Mutating a helical minibinder against an Afipia Hpt protein

The target was the Hpt protein from Afipia, possibly a single domain of it.

Target sequence: MQFSIEQVPWMPSPPLVPMPMPLDLSYLRSMTLGDIRLEREVLEMFKAQTRDLLAQLAPRPENAAELAHTLKGSARAIGAFEVGEAAYALESGLREHSGFAAAFKQLRGSVDEAFAAIDAHLAGGNLSR

Starting binder: RRRRRRRRRRRRRSRRRLRALADELEAYLKNDPDPDTLYELLVAVVELFDEDEDDDAKDLYELARDLFRLLFKRPTQ

Modelled complex:
């Protein structure tokens, strides 16, 4: 078996829209294979993980870069690209020993927007039954 | 006939790639894979799902679901 993830060509980045979107629903649908049940499960898991990661990040733990890195990947996987950008900025700024509070505040704001979009989407899905 | 042969070759390549991904996933899961690796695997599964017209869709769905579950929870310490 010679297949390795590092040898697979990296897919192009998902398309970015000119306007910020807290949740790219088209991308989310493609990543969840067009399956509404998977989409709902994924969104609920993202919310739970993100709450936990933010709580762990708040005291600026020594593994803060790892936590930010995890949130960056999770956000990208569901189309929450502003959260991913904010997590990336937090991860990058930790190397400089400054700017954590501002970057974390920005991350929290982007998460609030994403959660609002997720909640609105989940509520609309229930109604469209 | 040539169209059918071309489709058959694509399906065979997709199944080999799917099997290879499953084997690499099993190995990586035992070694505490990072979020970038999990994301790359998810993208690969989505690509295979988009190009595969056969009934492998259930296997790809379950693989994607399992990858999301791993991505959203930390490996056991």

All structures and outcomes described here came from prediction, and none was measured in an experiment.

The first variant, R17E/L21F, was predicted to be neutral. Both positions lay in the binder's first helix and made no lasting contact with the target before or after, which probably explains why even a charge reversal went unnoticed. The starting design remained the current lead.

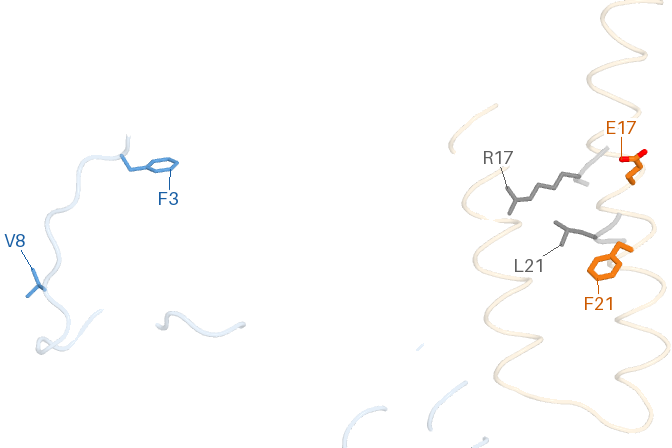
L21F and R17E with target Phe3 and Val8, showing old side chains in gray, new ones in orange and target residues in blue. Throughout, dashed lines are the polar contacts of just the one model drawn; the text follows the consensus of the predictions, so the two can differ.

L21M/E24A/F49W also came out level in the prediction and was not kept. Positions 21 and 24 stayed clear of the target. In the second helix, Trp49 rested against target Leu33 as Phe49 had, so a larger aromatic ring seemed acceptable there without offering anything extra.

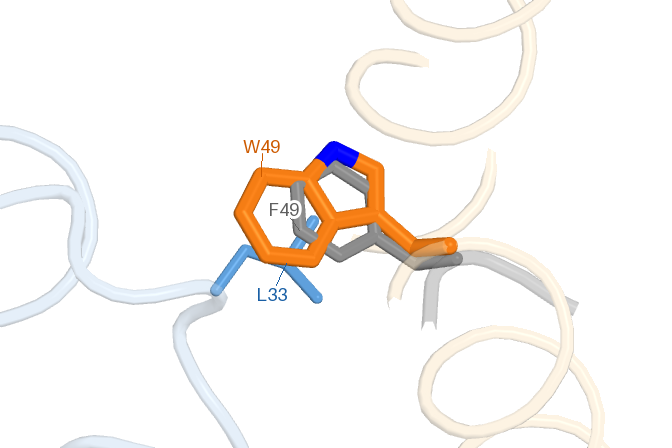
F49W with target Leu33.

L41A/F72L came out ahead in the prediction. Position 41 had no target partner in either form. Phe72, at the end of the third helix, had sat among target Val42, Met45, Phe46, Gln49, Ser74 and Ile78. Leu72 gave up the packing against Gln49 and Ile78 but kept the rest, including a backbone hydrogen bond to Gln49, while binder Tyr39 gained contact with target Met31. Leucine may have fitted this largely hydrophobic pocket more comfortably, although the two mutations were not separated. This became the current lead.

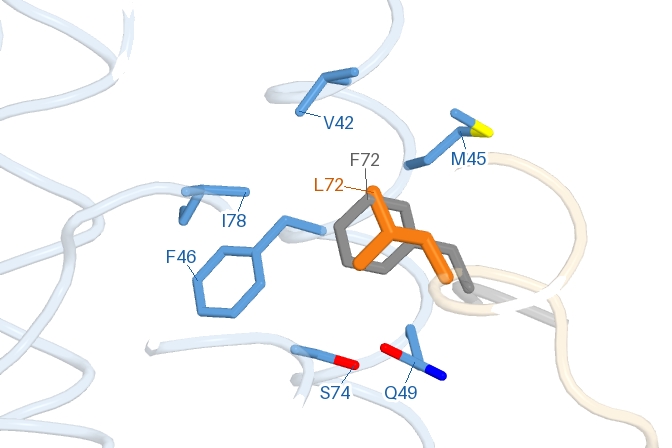
F72L with target Val42, Met45, Phe46, Gln49, Ser74 and Ile78.

With D36Y/V46E/L71M, the modelled interaction got much weaker and the binder shifted. Tyr36 lost the faint contact Asp36 had with target His69. Glu46 still met target Leu33 but, unlike valine, no longer met Met31. Met71 kept target Gly73 while losing Ser74 and the backbone hydrogen bond to Gln49. Binder Tyr39 also lost its bond to target Tyr27. A carboxylate on the greasy Met31/Leu33 patch was a plausible culprit, though any of the three could have contributed.

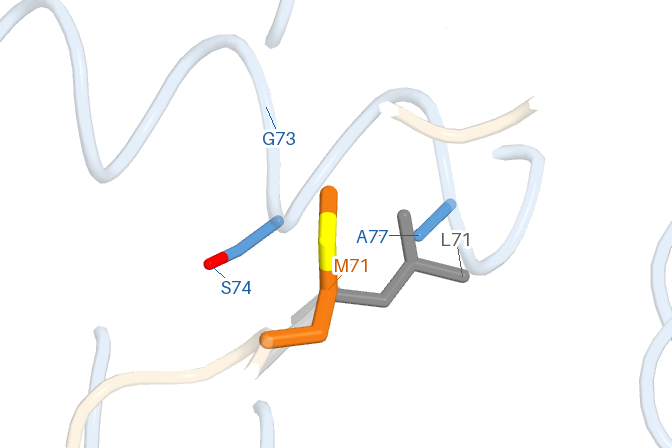
L71M with target Gly73, Ser74 and Ala77, the old binder laid onto the new pose.

Y39E/F49M/R74Y fell far behind in the prediction, again in a shifted pose. Tyr39, in the second helix, had hydrogen-bonded to target Tyr27 and lain against Met31, Arg76 and Ala77, and glutamate kept none of this. Met49 moved from target Leu33 to Asp35, and Tyr74 lost the loop's contact with target Thr70. Removing a ring that supplied both packing and a hydrogen bond probably mattered most.

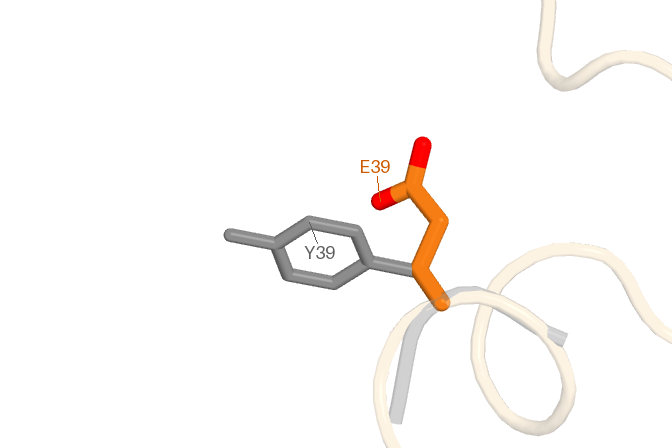
Y39E, the old binder laid onto the new pose, with no target residue close enough to draw.

R65M/F68Y/L72P was predicted to be strongly deleterious, and the binder could not be placed reliably. In the current lead, these third-helix residues had made a salt bridge to target Glu41 (Arg65), covered Met31, Thr32, Val42 and Ala77 (Phe68), and filled the pocket by Phe46 (Leu72). The mutations removed a charge, added a hydroxyl at a mostly nonpolar site and put proline in a helix, so several explanations were possible.

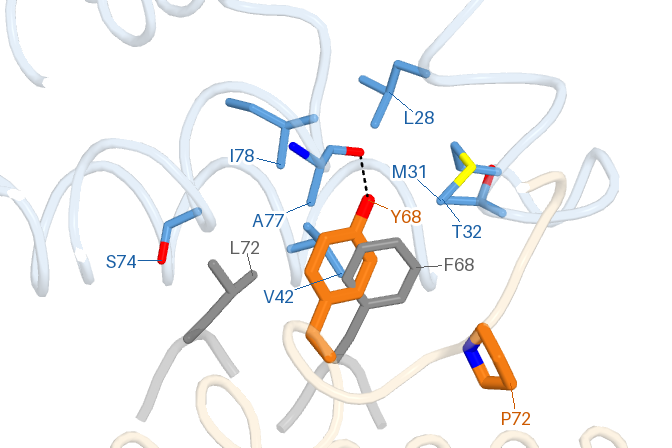
F68Y and L72P with target Leu28, Met31, Thr32, Val42, Ser74, Ala77 and Ile78.

For T37D/A41L/R69K, the modelled interaction got stronger. Positions 37 and 41 did not engage the target, and Lys69 only grazed target Glu41 and Met45, where arginine had leaned on Met45. Binder Leu71 traded its packing against target Gly73 and Ser74 for a backbone hydrogen bond to Ser74. These contacts did not clearly explain the gain. The variant became the current lead, restoring Leu41 and leaving F72L as the only survivor of the earlier pair.

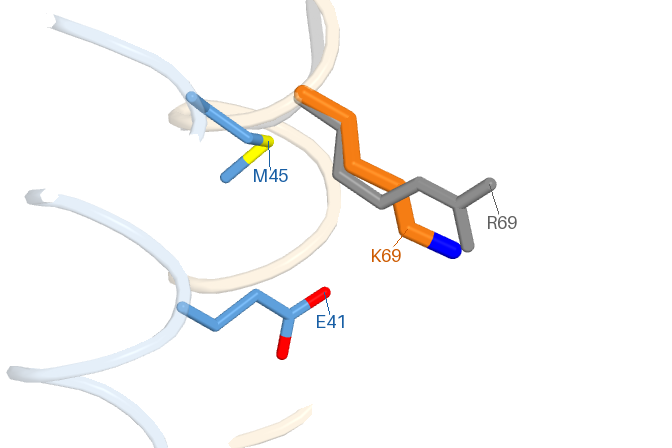
R69K with target Glu41 and Met45.

A64H/K69Y came out behind in the prediction. Ala64, in the third helix, had touched only target Leu33, whereas histidine also reached Thr32 and hydrogen-bonded to the Met31 backbone. Tyr69 bonded to target Glu41 and lay against Met45. However, binder Arg65 lost its salt bridge to Glu41, and both it and binder Tyr61 lost target Leu38. The bulkier residues may have made their contacts at their neighbours' expense.

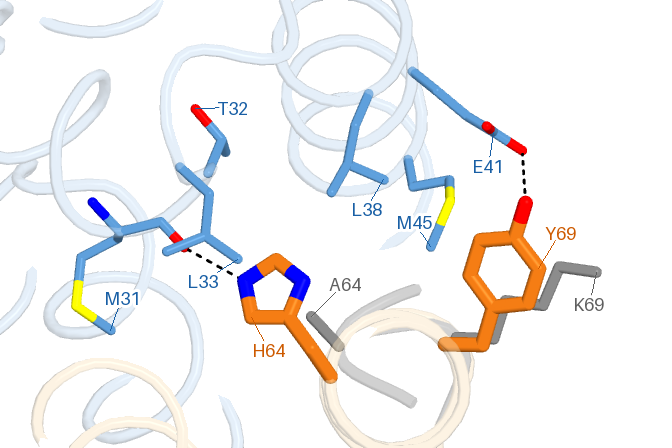
A64H and K69Y with target Met31, Thr32, Leu33, Leu38, Glu41 and Met45.

The loop mutations D34R/R74K/P75R made no appreciable difference to the prediction and were dropped. Arg34 kept aspartate's hydrogen bond to target His69 but came close to the like-charged target Arg95. Lys74 gained a backbone hydrogen bond to target Gln49, and Arg75, like proline, only brushed Asp52. Binder Asp36 gained a salt bridge to target Lys72 while Arg65 lost its own to Glu41, so gains and losses may have cancelled.

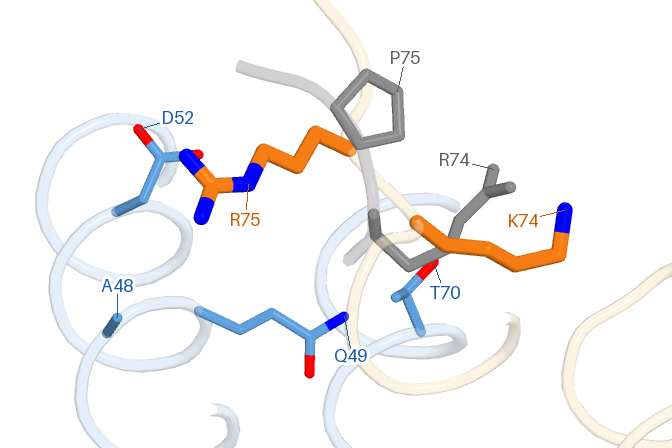
P75R and R74K with target Ala48, Gln49, Asp52 and Thr70.

F68M/Q77D was predicted to be neutral, leaving the current lead in place. Met68 retained phenylalanine's contacts with target Met31 and Val42 and exchanged Thr32 for Ala77, suggesting that a flexible hydrophobic chain could stand in for the ring. At the binder's tail, Asp77 lost only a marginal contact with target Gln56.

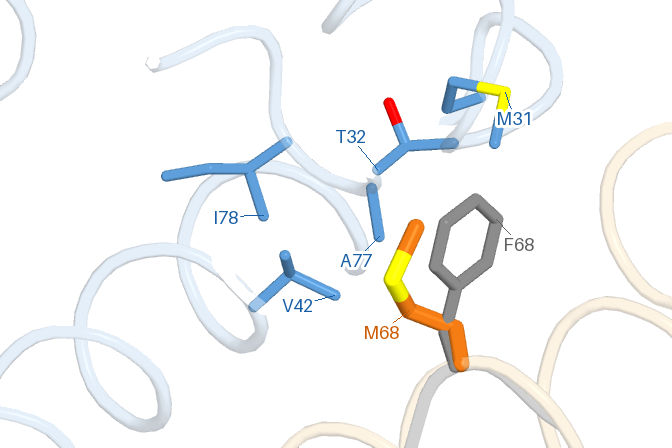
F68M with target Met31, Thr32, Val42, Ala77 and Ile78, the old binder laid onto the new pose.

D36I/F68H came out far behind in the prediction, with no trustworthy binding mode. Asp36, at the start of the second helix, had formed a salt bridge with target Arg76, which isoleucine could not make. Histidine put a polar ring where Phe68 had covered target Met31, Thr32 and Val42. Given that methionine was tolerated, position 68 may have needed hydrophobicity more than aromaticity, but the lost acid could also have been responsible.

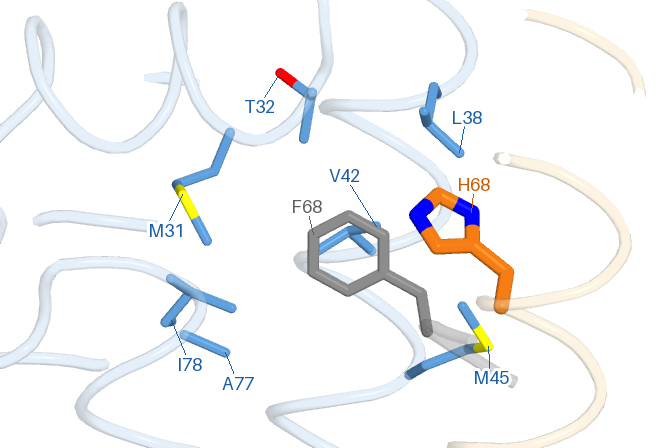
F68H with target Met31, Thr32, Leu38, Val42, Met45, Ala77 and Ile78, the variant laid onto the earlier pose.

Y39K/L60F was likewise predicted to be highly deleterious and gave no dependable complex. Leu60, in the third helix, had only skimmed target Leu33. Lysine removed the Tyr39 ring, with its hydrogen bond to target Tyr27, and brought a positive charge to a site beside target Arg76. Both charges had now fared badly at position 39, which pointed to a need for the tyrosine, although neither was tested alone.

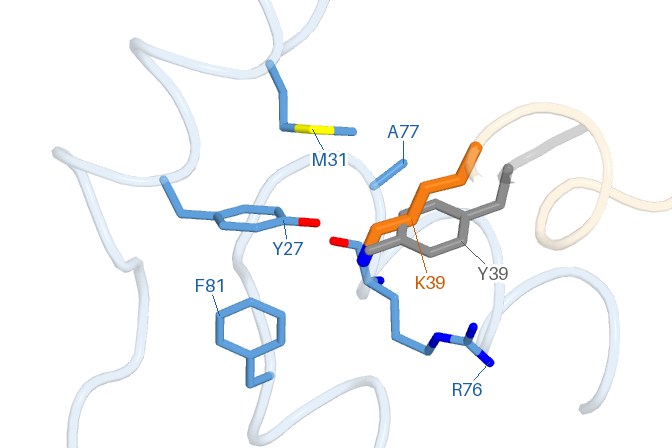
Y39K with target Tyr27, Met31, Arg76, Ala77 and Phe81, the variant laid onto the earlier pose.

Y61T/K73R was predicted to be beneficial and became the current lead. In the third helix, Thr61 kept tyrosine's contact with target Asp35 but no longer reached Leu38. In the tail, Arg73 made a backbone hydrogen bond to target Gln49, which lysine had hardly touched. Binder Lys69 settled against target Met45 and Pro75 against Gln56, while Tyr39 lost Arg76. Better seating of the binder's C-terminal end may have been the reason, but neither mutation could be credited individually.

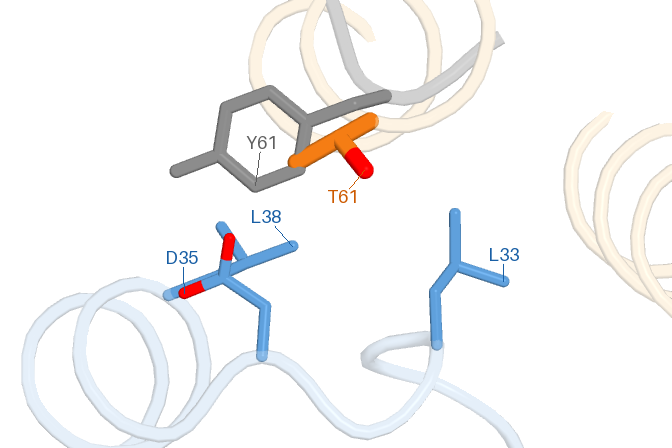
Y61T with target Leu33, Asp35 and Leu38.

The modelled interaction weakened sharply with L18R/F49H/A64Q. Position 18 stayed away from the target. His49 and Gln64 both kept their predecessors' contact with target Leu33, and Gln64 added a hydrogen bond to the Met31 backbone. Elsewhere, binder Tyr39 lost target Met31, Thr61 lost Asp35 and Pro75 lost Gln56. Surrounding a leucine with two more polar side chains was probably unfavourable, and Arg18 might also have disturbed the binder's own fold.

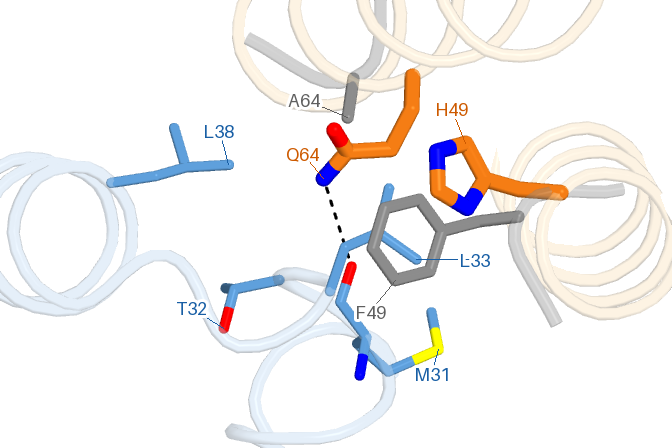
A64Q and F49H with target Met31, Thr32, Leu33 and Leu38.

L60I/A64Q came out behind in the prediction. Ile60 touched target Leu33 as lightly as leucine had, while Gln64 again bonded to the Met31 backbone and met Leu33 and Leu38. The contacts alone did not explain the decline. Still, every variant with a larger, polar residue at position 64 had lost ground despite that hydrogen bond, suggesting that alanine suited the site better.

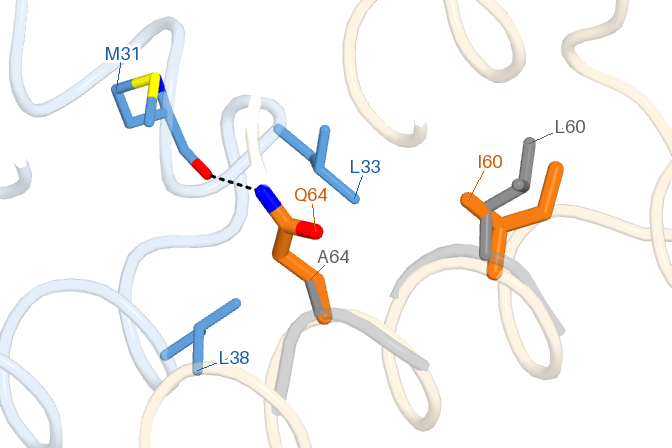
A64Q and L60I with target Met31, Leu33 and Leu38.

R13W/V46A/F49H was predicted to be deleterious. Position 13, in the first helix, had no target partner either way. Val46 had spanned target Met31 and Leu33, but alanine reached only Met31, and His49 again replaced phenylalanine against Leu33. Binder Leu42 lost Met31 as Val43 gained it. Thinner hydrophobic cover over this patch was a likely cause.

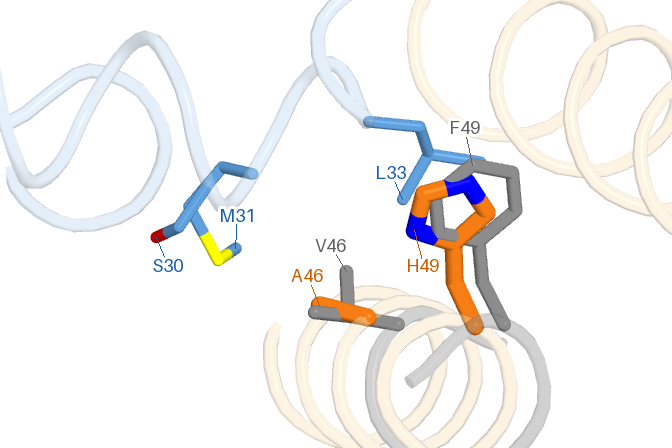
V46A and F49H with target Ser30, Met31 and Leu33.

A20E/E40D left the modelled interaction essentially unchanged and was not adopted. Neither position, in the first and second helices respectively, engaged the target before or after, consistent with such sites tolerating an added or shortened acid.

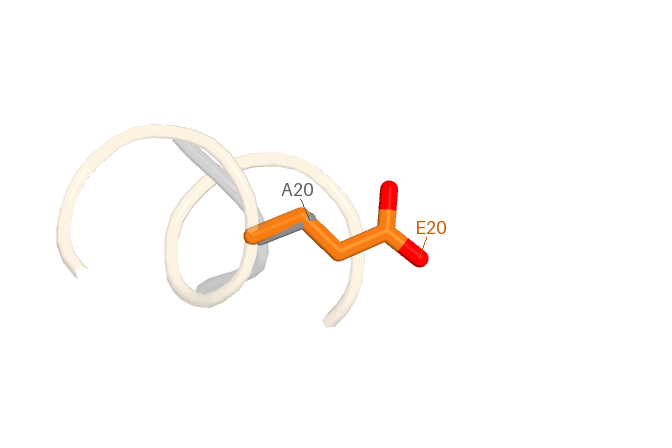
A20E, with no target residue close enough to draw.

D34R/D36E was predicted to be neutral and was not kept. Arg34 lost the hydrogen bond that Asp34 had made to target His69, while the longer Glu36 formed one where Asp36 had been only just in reach. The histidine in effect changed partners, which could account for the even result.

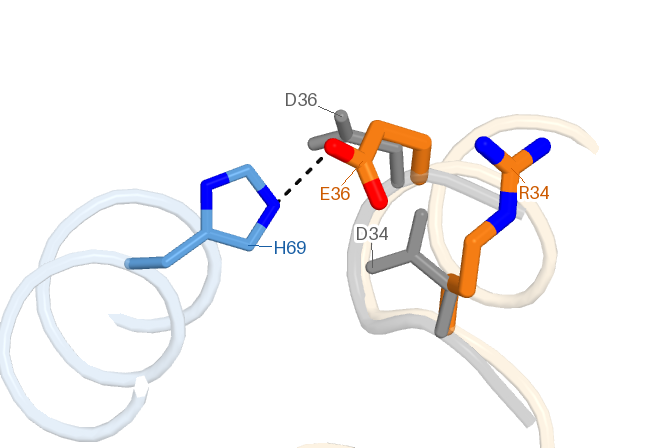
D36E and D34R with target His69.

The best design overall was the one reached with Y61T/K73R, carrying T37D/Y61T/R69K/F72L/K73R relative to the start. It came out far ahead of the starting design in the prediction, with a confidently modelled interface.

Final binder: RRRRRRRRRRRRRSRRRLRALADELEAYLKNDPDPDDLYELLVAVVELFDEDEDDDAKDLTELARDLFKLLLRRPTQ

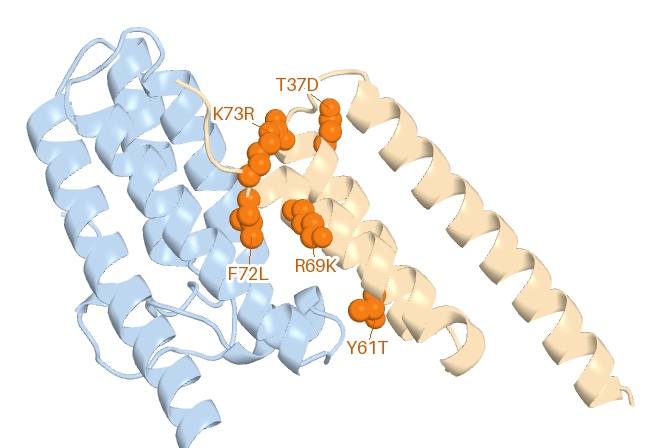
The whole final complex, with the target in pale blue, the binder in pale orange and side chains that differ from the start as orange spheres.

Taken together, the predictions favored hydrophobic cover of target Met31 and Leu33 by the binder's second and third helices. That meant Leu42, Val46, a large nonpolar ring at 49 (phenylalanine or tryptophan), a small Ala64, and phenylalanine or methionine at 68. They also favored Tyr39 for its packing and its bond to target Tyr27, and leucine at 72 in the pocket lined by target Val42, Met45 and Phe46.

Around that core, the preferred design paired binder Arg65 with target Glu41, kept an acid within reach of target His69, and used backbone hydrogen bonds from binder residues 71 to 73 to hold target Gln49 and Ser74. Its tail met target Asp52 through Arg74 and Pro75. Thr61, Lys69 and Arg73 arrived in beneficial combinations, while the first helix supplied no lasting contacts.

The predictions argued against charge at binder position 39 or 46, shrinking Val46, polar rings at 49 or 68, larger polar residues at 64, losing the acid at 36, and proline at 72. These were inferences from combined mutations, but an added hydrogen bond repeatedly failed to rescue variants that made the Met31/Leu33 patch more polar.